A nanobody against an archaeal cysteine-rich small domain

The starting nanobody lay against an archaeal cysteine-rich small domain-containing protein, making contact mainly through its CDR3 loop. Structures and binding outcomes alike were computed, not measured.

Target: MLQQAKKNLDEAIKNGIKGTNRECSYYPCHFHQQDCTFCFCPFYSCGDTMLGEFKMSSKGKRVWSCMNCNWIHTGDVVKKVIEELRKYNEIDEKALREIFRRVRYD

Starting nanobody: EVQLQASGGGFVQPGGSLRLSCAASGSTISDYNMGWFRQAPGKEREFVSAIYKSPSYPSYYADSVKGRFTISRDNSKNTVYLQMNSLRAEDTATYYCAPKHPETRIYDDLYWGQGTQVTVSS

Folding the sequences together gives this model.
Amino acid sequence: MLQQAKKNLDEAIKNGIKGTNRECSYYPCHFHQQDCTFCFCPFYSCGDTMLGEFKMSSKGKRVWSCMNCNWIHTGDVVKKVIEELRKYNEIDEKALREIFRRVRYD
Amino acid sequence: EVQLQASGGGFVQPGGSLRLSCAASGSTISDYNMGWFRQAPGKEREFVSAIYKSPSYPSYYADSVKGRFTISRDNSKNTVYLQMNSLRAEDTATYYCAPKHPETRIYDDLYWGQGTQVTVSS
């Protein structure tokens, strides 16, 4: 997990929904009034091609890209992810995969 | 995949003008916020200008270029432009175009092409 994604996840667990981040120089990088609670997605690299895509780097490596993923920035999804996080005493990669499956596919 | 090619650089005298172009292939630039960035030797890459996919957001400029540079796009040509006027020696750099998105900071080799050299010298 990216260091920034871990920081954002810990902040979300402690403080809940952040909403927009107008102090971010990239805002709005996805859409107007996007939620930035999970700005670096905790479910990276989720593999859902409706959300992200593989891109080829200039050095020939396949990289998972979430540049066009609006899903994790929508209020309803953020709320559901926060609710699911509260069901765990500790969050590891297994817990995150379970949360992703429930929020995305259930 | 998106391939971004910046062009239009060259040698110019102080006070001169250049127009840079950023042509995209493999994807539609109207789906992205697009930015121009530059890097001088021995310095970090810095932001120059951005144009948002939503027309309700005005284009944005670094203070050092505001009033001299104009970003625009032509979605029918899948191209972003940077009109550079009143050029100064400190504008000398390799100029790059890329999506203006935090992901470009993580995967440096995914979005950053060769760039185009702008040299402002008397």

Residues are numbered sequentially along each chain, not by an antibody scheme. CDR3 spanned the target's loop from S25 to H30, its F40 and Y44, and the stretch from K55 to M67. CDR1 reached the target's P28, M67 and N68, and CDR2 its P28, H30 and H32. Each round altered the baseline, the best nanobody so far.

Round 1. D31H/H101L/I106W altered D31, which grazed target N68; H101, which lay against target C29 and M67 and hydrogen-bonded to H30; and I106, which touched target L2 and F40. Predicted binding came out weaker than the baseline's. No reliable pose emerged. Leucine cannot make histidine's hydrogen bond, a possible cause, though the substitutions were not separated.

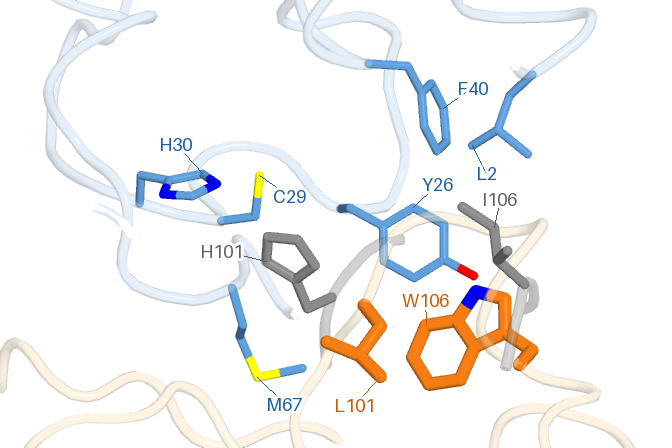
H101L/I106W laid onto the baseline pose near target L2, H30, F40 and M67, with old side chains gray, new ones orange and target residues blue. The close-ups each come from a single predicted structure, whose polar contacts are dashed; the text follows the consensus of the predictions, so the two can differ.

Round 2. In E103D/I106L/L110E, E103 had hydrogen-bonded to target S65 and the C66 and M67 backbone, I106 had touched target L2 and F40, and L110 target K55. The variant was expected to bind more weakly. Its placement was uncertain, leaving open whether aspartate's shorter reach, the reshaped hydrophobe or the added charge mattered.

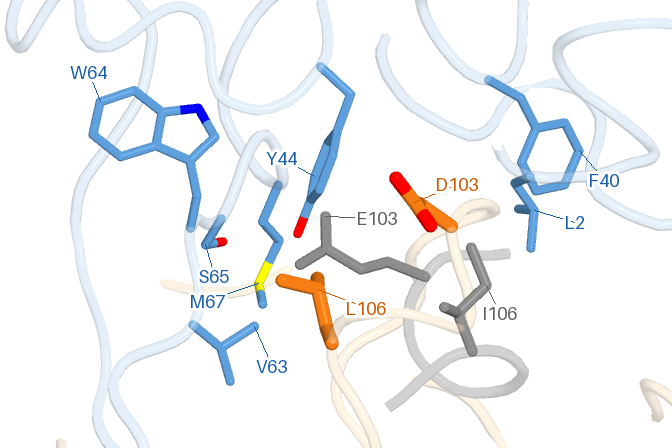
E103D/I106L near target L2, F40, S65 and M67.

Round 3. K100R/E103H/L110F changed K100, which lay on target Y26 and bonded to the S25 backbone, along with E103 by target S65 and L110 by target K55. The computed call was worse. Without a dependable pose, no single substitution could be blamed.

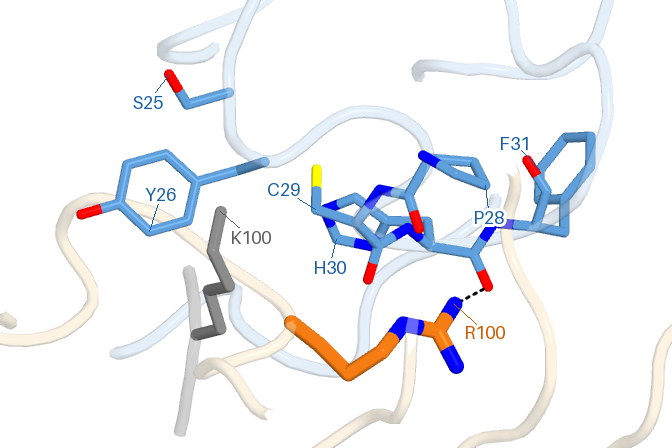
K100R near target S25, Y26 and P28.

Round 4. K100R alone replaced the lysine beside target S25 and Y26. Predicted binding came out stronger, and this became the baseline. Arginine stayed on Y26 and hydrogen-bonded to S25, while binder L110 gained contact with target V63. The flat guanidinium group may have suited the aromatic surface better, suggesting that round 3's loss involved its other substitutions.

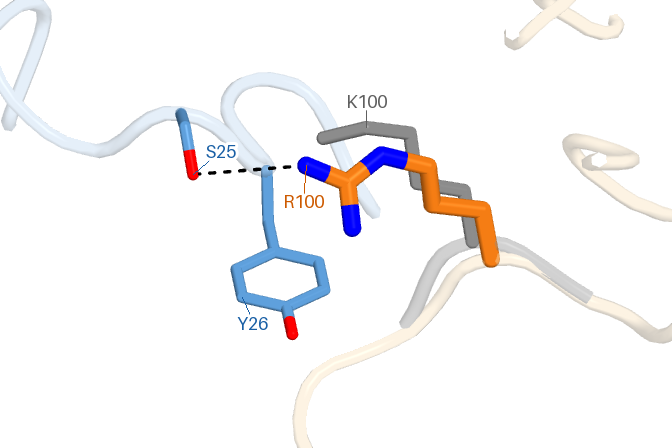
K100R beside target S25 and Y26.

Round 5. I106Y replaced an isoleucine that now touched only target F40. The variant was expected to bind on par with the baseline and was not kept. Tyrosine also rested on F40, so the larger ring apparently fitted without finding new partners.

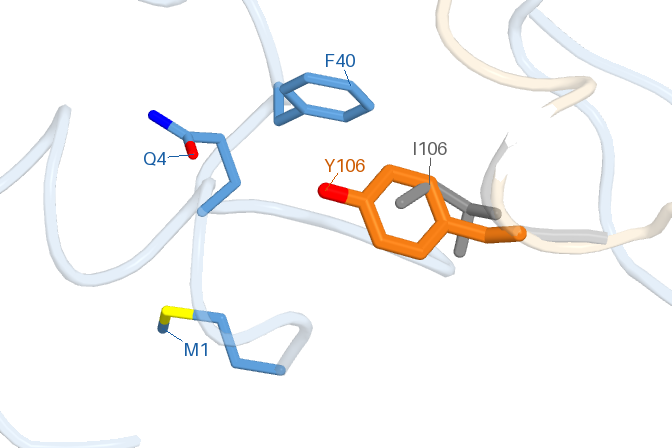
I106Y near target M1, Q4 and F40.

Round 6. R100F/E103H/Y107F changed R100 at target S25 and Y26, E103 at target S65, C66 and M67, and Y107, which touched target V63 and hydrogen-bonded to Y44. The computed call was better, and all three were carried forward. F100 covered target S25 and Y26, H103 nestled against F40, C66 and M67, and F107 met L2, Y44 and V63. Binder Y52, Y60 and H101 gained contacts, although R105 left target Y26 and H101 lay less closely against target H30. Ring packing on largely nonpolar surfaces plausibly outweighed the lost hydrogen bonds, but the credit belonged to the set.

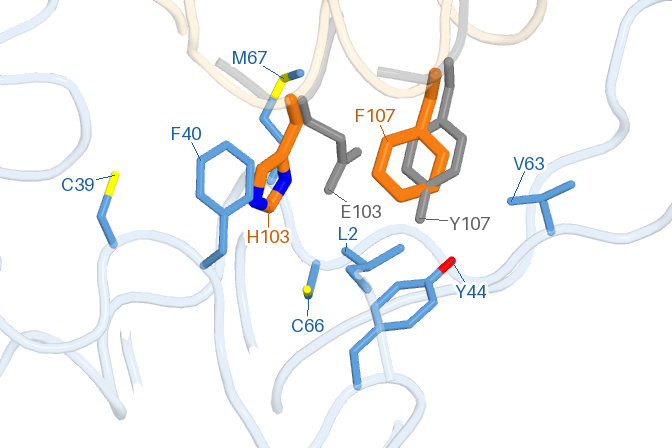
E103H/Y107F among target L2, F40, Y44, V63 and M67.

Round 7. F100P replaced the ring lying over target S25 and Y26. Predicted binding came out far weaker, with no trustworthy pose. Proline lacks the reach of lysine, arginine or phenylalanine and restricts the backbone, so it probably both uncovered Y26 and distorted CDR3.

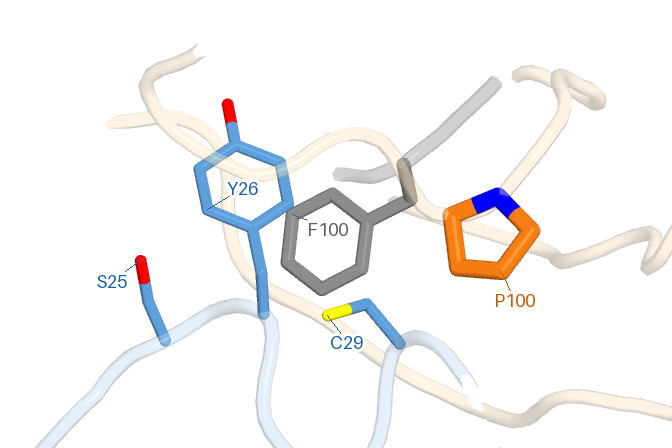
F100P near target S25, Y26 and C29.

Round 8. F100R/H101S/H103E altered F100 at target S25 and Y26, H101 at target C29, H30 and M67, and H103 at target F40, C66 and M67. Much weaker binding was expected, and the complex could not be modelled reliably. R100 and E103 had served together in an earlier baseline, so suspicion fell on serine, probably too small to replace H101.

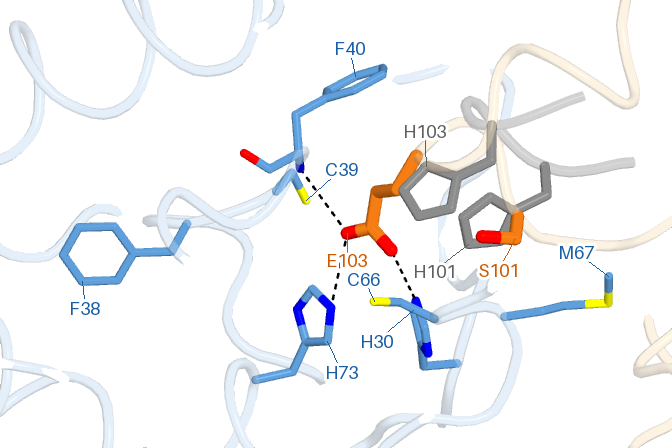
H101S/H103E near target H30, F40, C66 and M67.

Round 9. D109S changed a residue whose backbone hydrogen-bonded to target S58. The computed call was worse. Serine preserved that bonding, while binder H101 lost its bond to the target's M67 backbone. Aspartate may have helped shape the loop or complemented nearby target K59, but the local contacts did not explain the result.

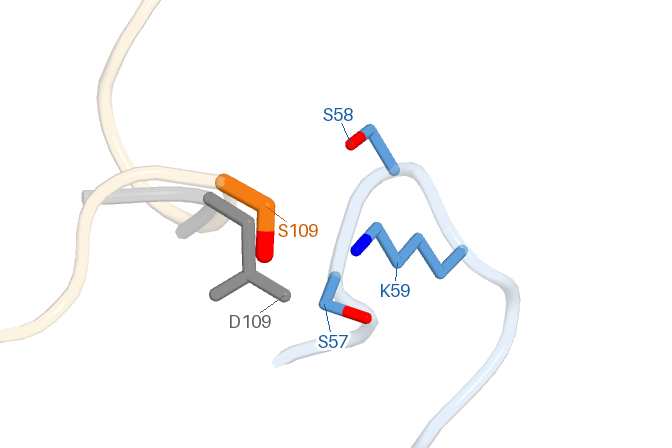
D109S beside target S57, S58 and K59.

Round 10. Y52F/P102T/F107L altered Y52, which touched target P28 and bonded to the S25 backbone; P102, seated against target Y26, C29 and F40; and F107, against target L2, Y44 and V63. Predicted binding came out far weaker, without a credible pose. Losing a hydroxyl, proline's rigidity or an aromatic face could each have contributed.

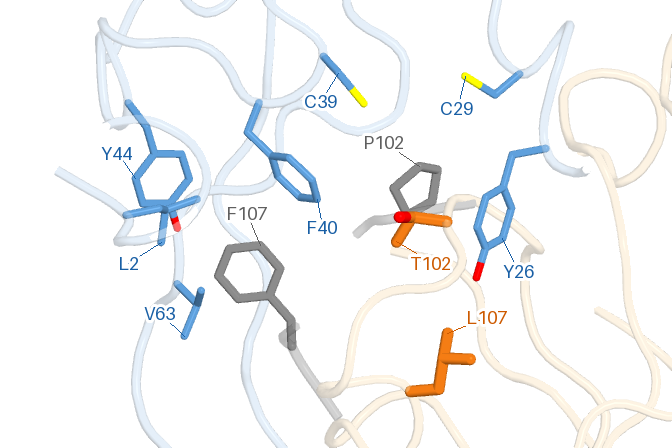
P102T/F107L laid onto the baseline pose near target L2, Y26, F40 and Y44.

Round 11. F100Y added a hydroxyl to the ring on target S25 and Y26. Binding was expected to match the baseline's, and F100 stayed. Tyrosine kept the packing and hydrogen-bonded to S25. The new bond perhaps only repaid the cost of taking the hydroxyl out of water.

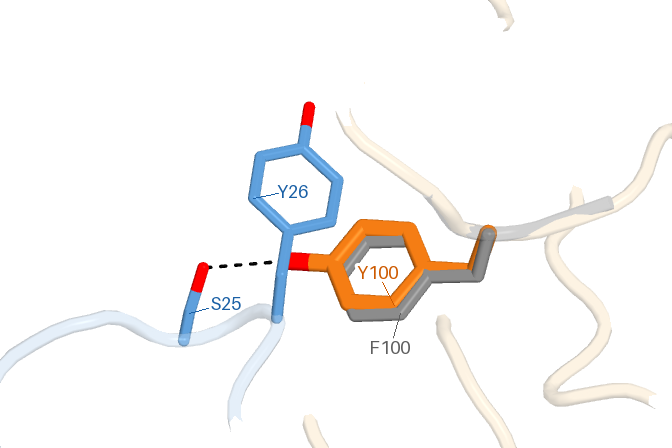
F100Y beside target S25 and Y26.

Round 12. T28S/S54D/I106Y changed T28 in CDR1 and S54 in CDR2, neither in lasting contact with the target, and I106, which touched target F40. The computed call was better, and all three entered the baseline. S28 and D54 remained out of contact, but Y106 met target L2, Q4 and F40 and hydrogen-bonded to the Q3 backbone. Binder E1 gained a salt bridge with target K55, and Y111 settled against target S65. Tyrosine's reach offered a likely reason, yet it had made no difference in round 5, so the altered loop or its companion substitutions may have mattered.

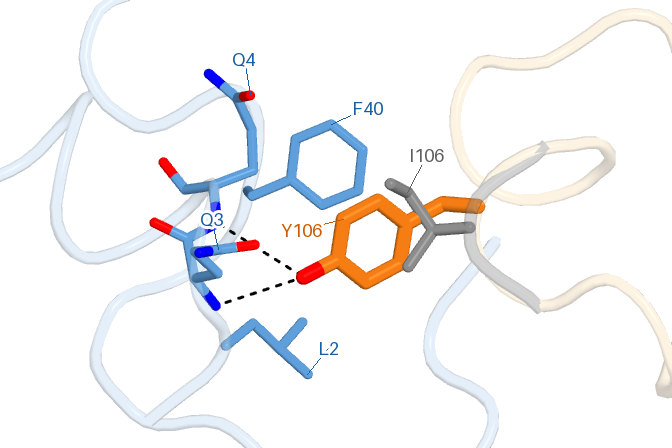
I106Y among target L2, Q3, Q4 and F40.

Round 13. P102W/T104F/F107I altered P102 at target Y26, C29 and F40, T104, which brushed target M67, and F107 at target L2 and Y44. Predicted binding came out far weaker, and no pose was convincing. Tryptophan may have overfilled proline's niche, though the other changes clouded that reading.

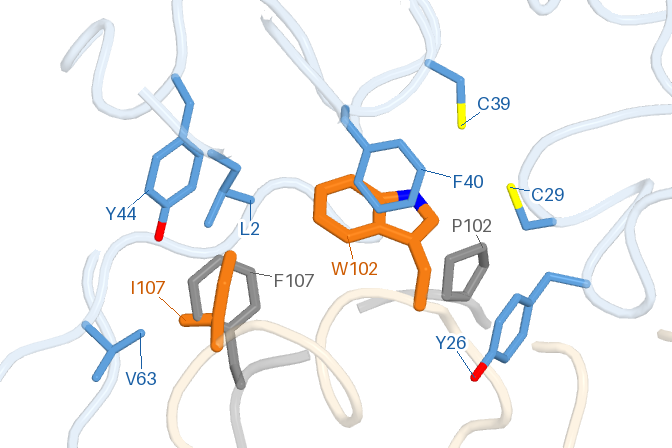
P102W/F107I near target L2, Y26, C29, F40 and Y44.

Round 14. In Y57Q/P99M/P102M, Y57 had touched target P28 and hydrogen-bonded to H32, P99 had met target M67, and P102 target Y26, C29 and F40. The variant was expected to bind far more weakly, and its position was unresolved. Exchanging both prolines for flexible methionines may have loosened CDR3, while glutamine offered P28 no ring.

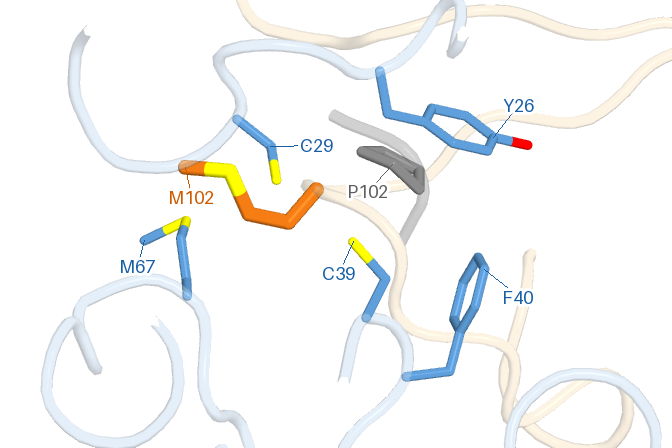
P102M near target Y26, C29 and F40.

Round 15. F100P/H101S/Y106I changed F100 at target S25 and Y26, H101 at target C29, H30 and M67, and Y106 at target L2, Q3, Q4 and F40. The computed call was far worse, with no secure placement. F100P alone had done comparable harm, so little could be learned about the others.

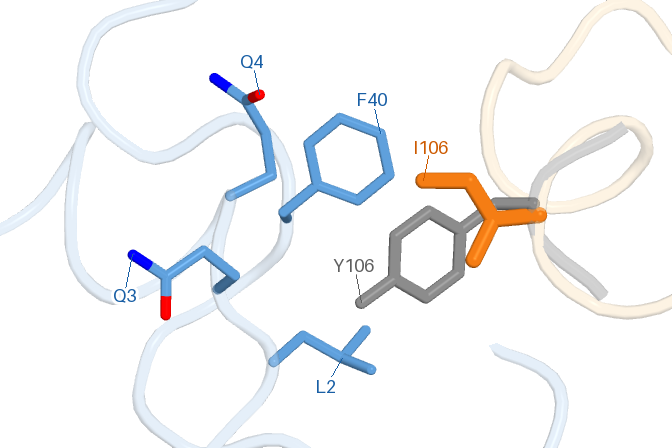
Y106I near target L2, Q3, Q4 and F40.

Round 16. Y32L/Y52I/D109E altered Y32, which touched target M67 and hydrogen-bonded to N68, Y52 at target S25 and P28, and D109 at target S58. Predicted binding came out far weaker, with the pose in doubt. Aliphatic side chains could reproduce neither the tyrosines' flat faces nor their hydroxyls, possibly weakening the support from CDR1 and CDR2.

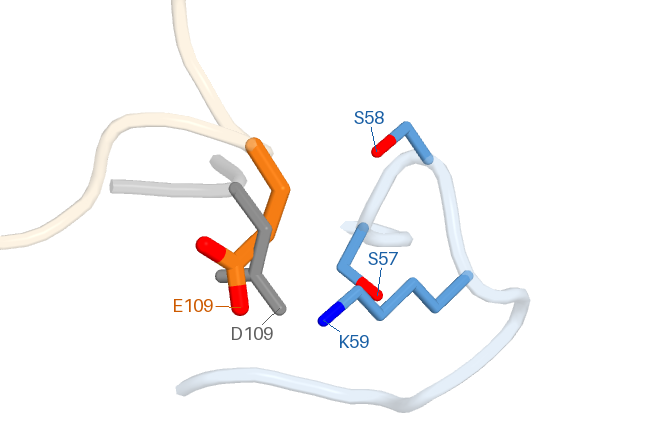
D109E near target S57, S58 and K59.

Round 17. Y57W/F100H/H103Y exchanged the rings of Y57 at target P28 and H32, F100 at target S25 and Y26, and H103 at target F40, C66 and M67. Much weaker binding was expected. W57 touched target Y27 and P28 but lost the H32 bond, H100 lay on target Y26 and bonded to the S25 backbone, and Y103 kept histidine's partners. Binder N33 lost its bond to the target's Y26 backbone, and Y60 left target S25. A poorer fit along that target loop was a plausible, if incomplete, explanation.

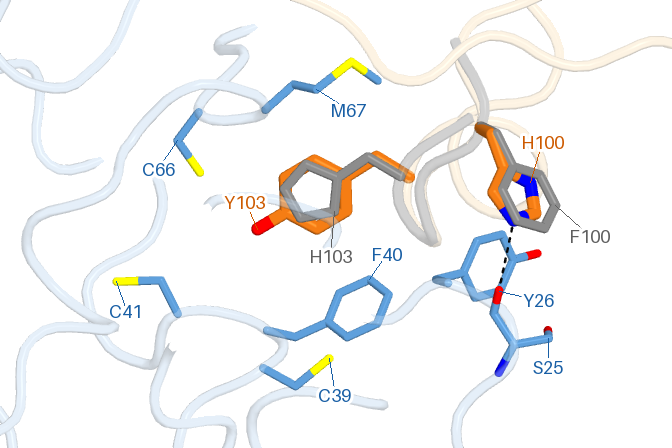
F100H/H103Y near target S25, Y26, F40, C66 and M67.

Round 18. Y57R/F107L/Y111K altered Y57 at target P28 and H32, F107 at target L2 and Y44, and Y111, which lay against target K55, S65 and M67 and hydrogen-bonded to S65. The computed call was far worse, and no reliable pose emerged. Aromatic packing was presumably lost, and the new positive charges may have been repelled by target R22 and K55.

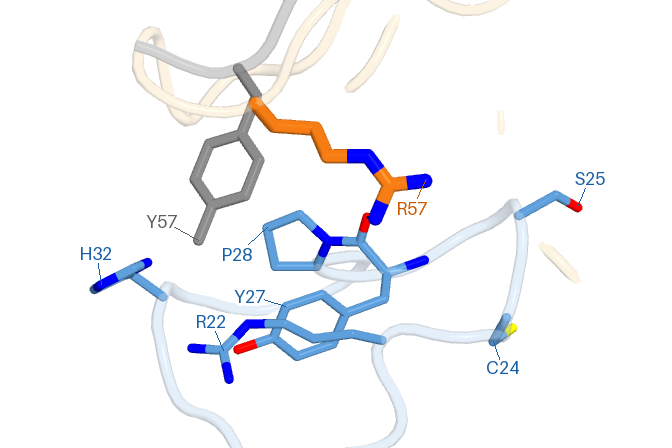
Y57R near target R22, P28 and H32.

The best design was that of round 12, carrying T28S/S54D/K100F/E103H/I106Y/Y107F. It had a confidently modelled interface and was predicted to bind far more strongly than the start.

Final nanobody: EVQLQASGGGFVQPGGSLRLSCAASGSSISDYNMGWFRQAPGKEREFVSAIYKDPSYPSYYADSVKGRFTISRDNSKNTVYLQMNSLRAEDTATYYCAPFHPHTRYFDDLYWGQGTQVTVSS

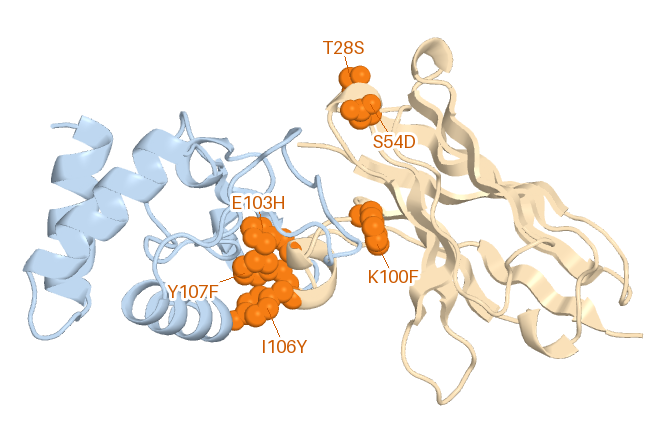
The final complex, with the target pale blue, the binder pale orange and side chains that differ from the start as orange spheres.

The predictions favored a ring-rich CDR3. Binder position 100 did best with phenylalanine or tyrosine over target S25 and Y26. H101 supplied packing and hydrogen bonds around target H30 and M67, and compact P102 fitted against target Y26, C29 and F40. H103, Y106 and F107 covered the surface around target F40, M67, L2 and Y44, although they helped only within combinations. Aspartate was preferred to serine at 109, and binder Y32, Y52, Y57 and Y111 added support through both rings and hydroxyls. The clearest thing to avoid was proline at 100. Replacing H101, P102 or the supporting tyrosines, or making 107 aliphatic, was also disfavored, though only ever tested alongside other substitutions.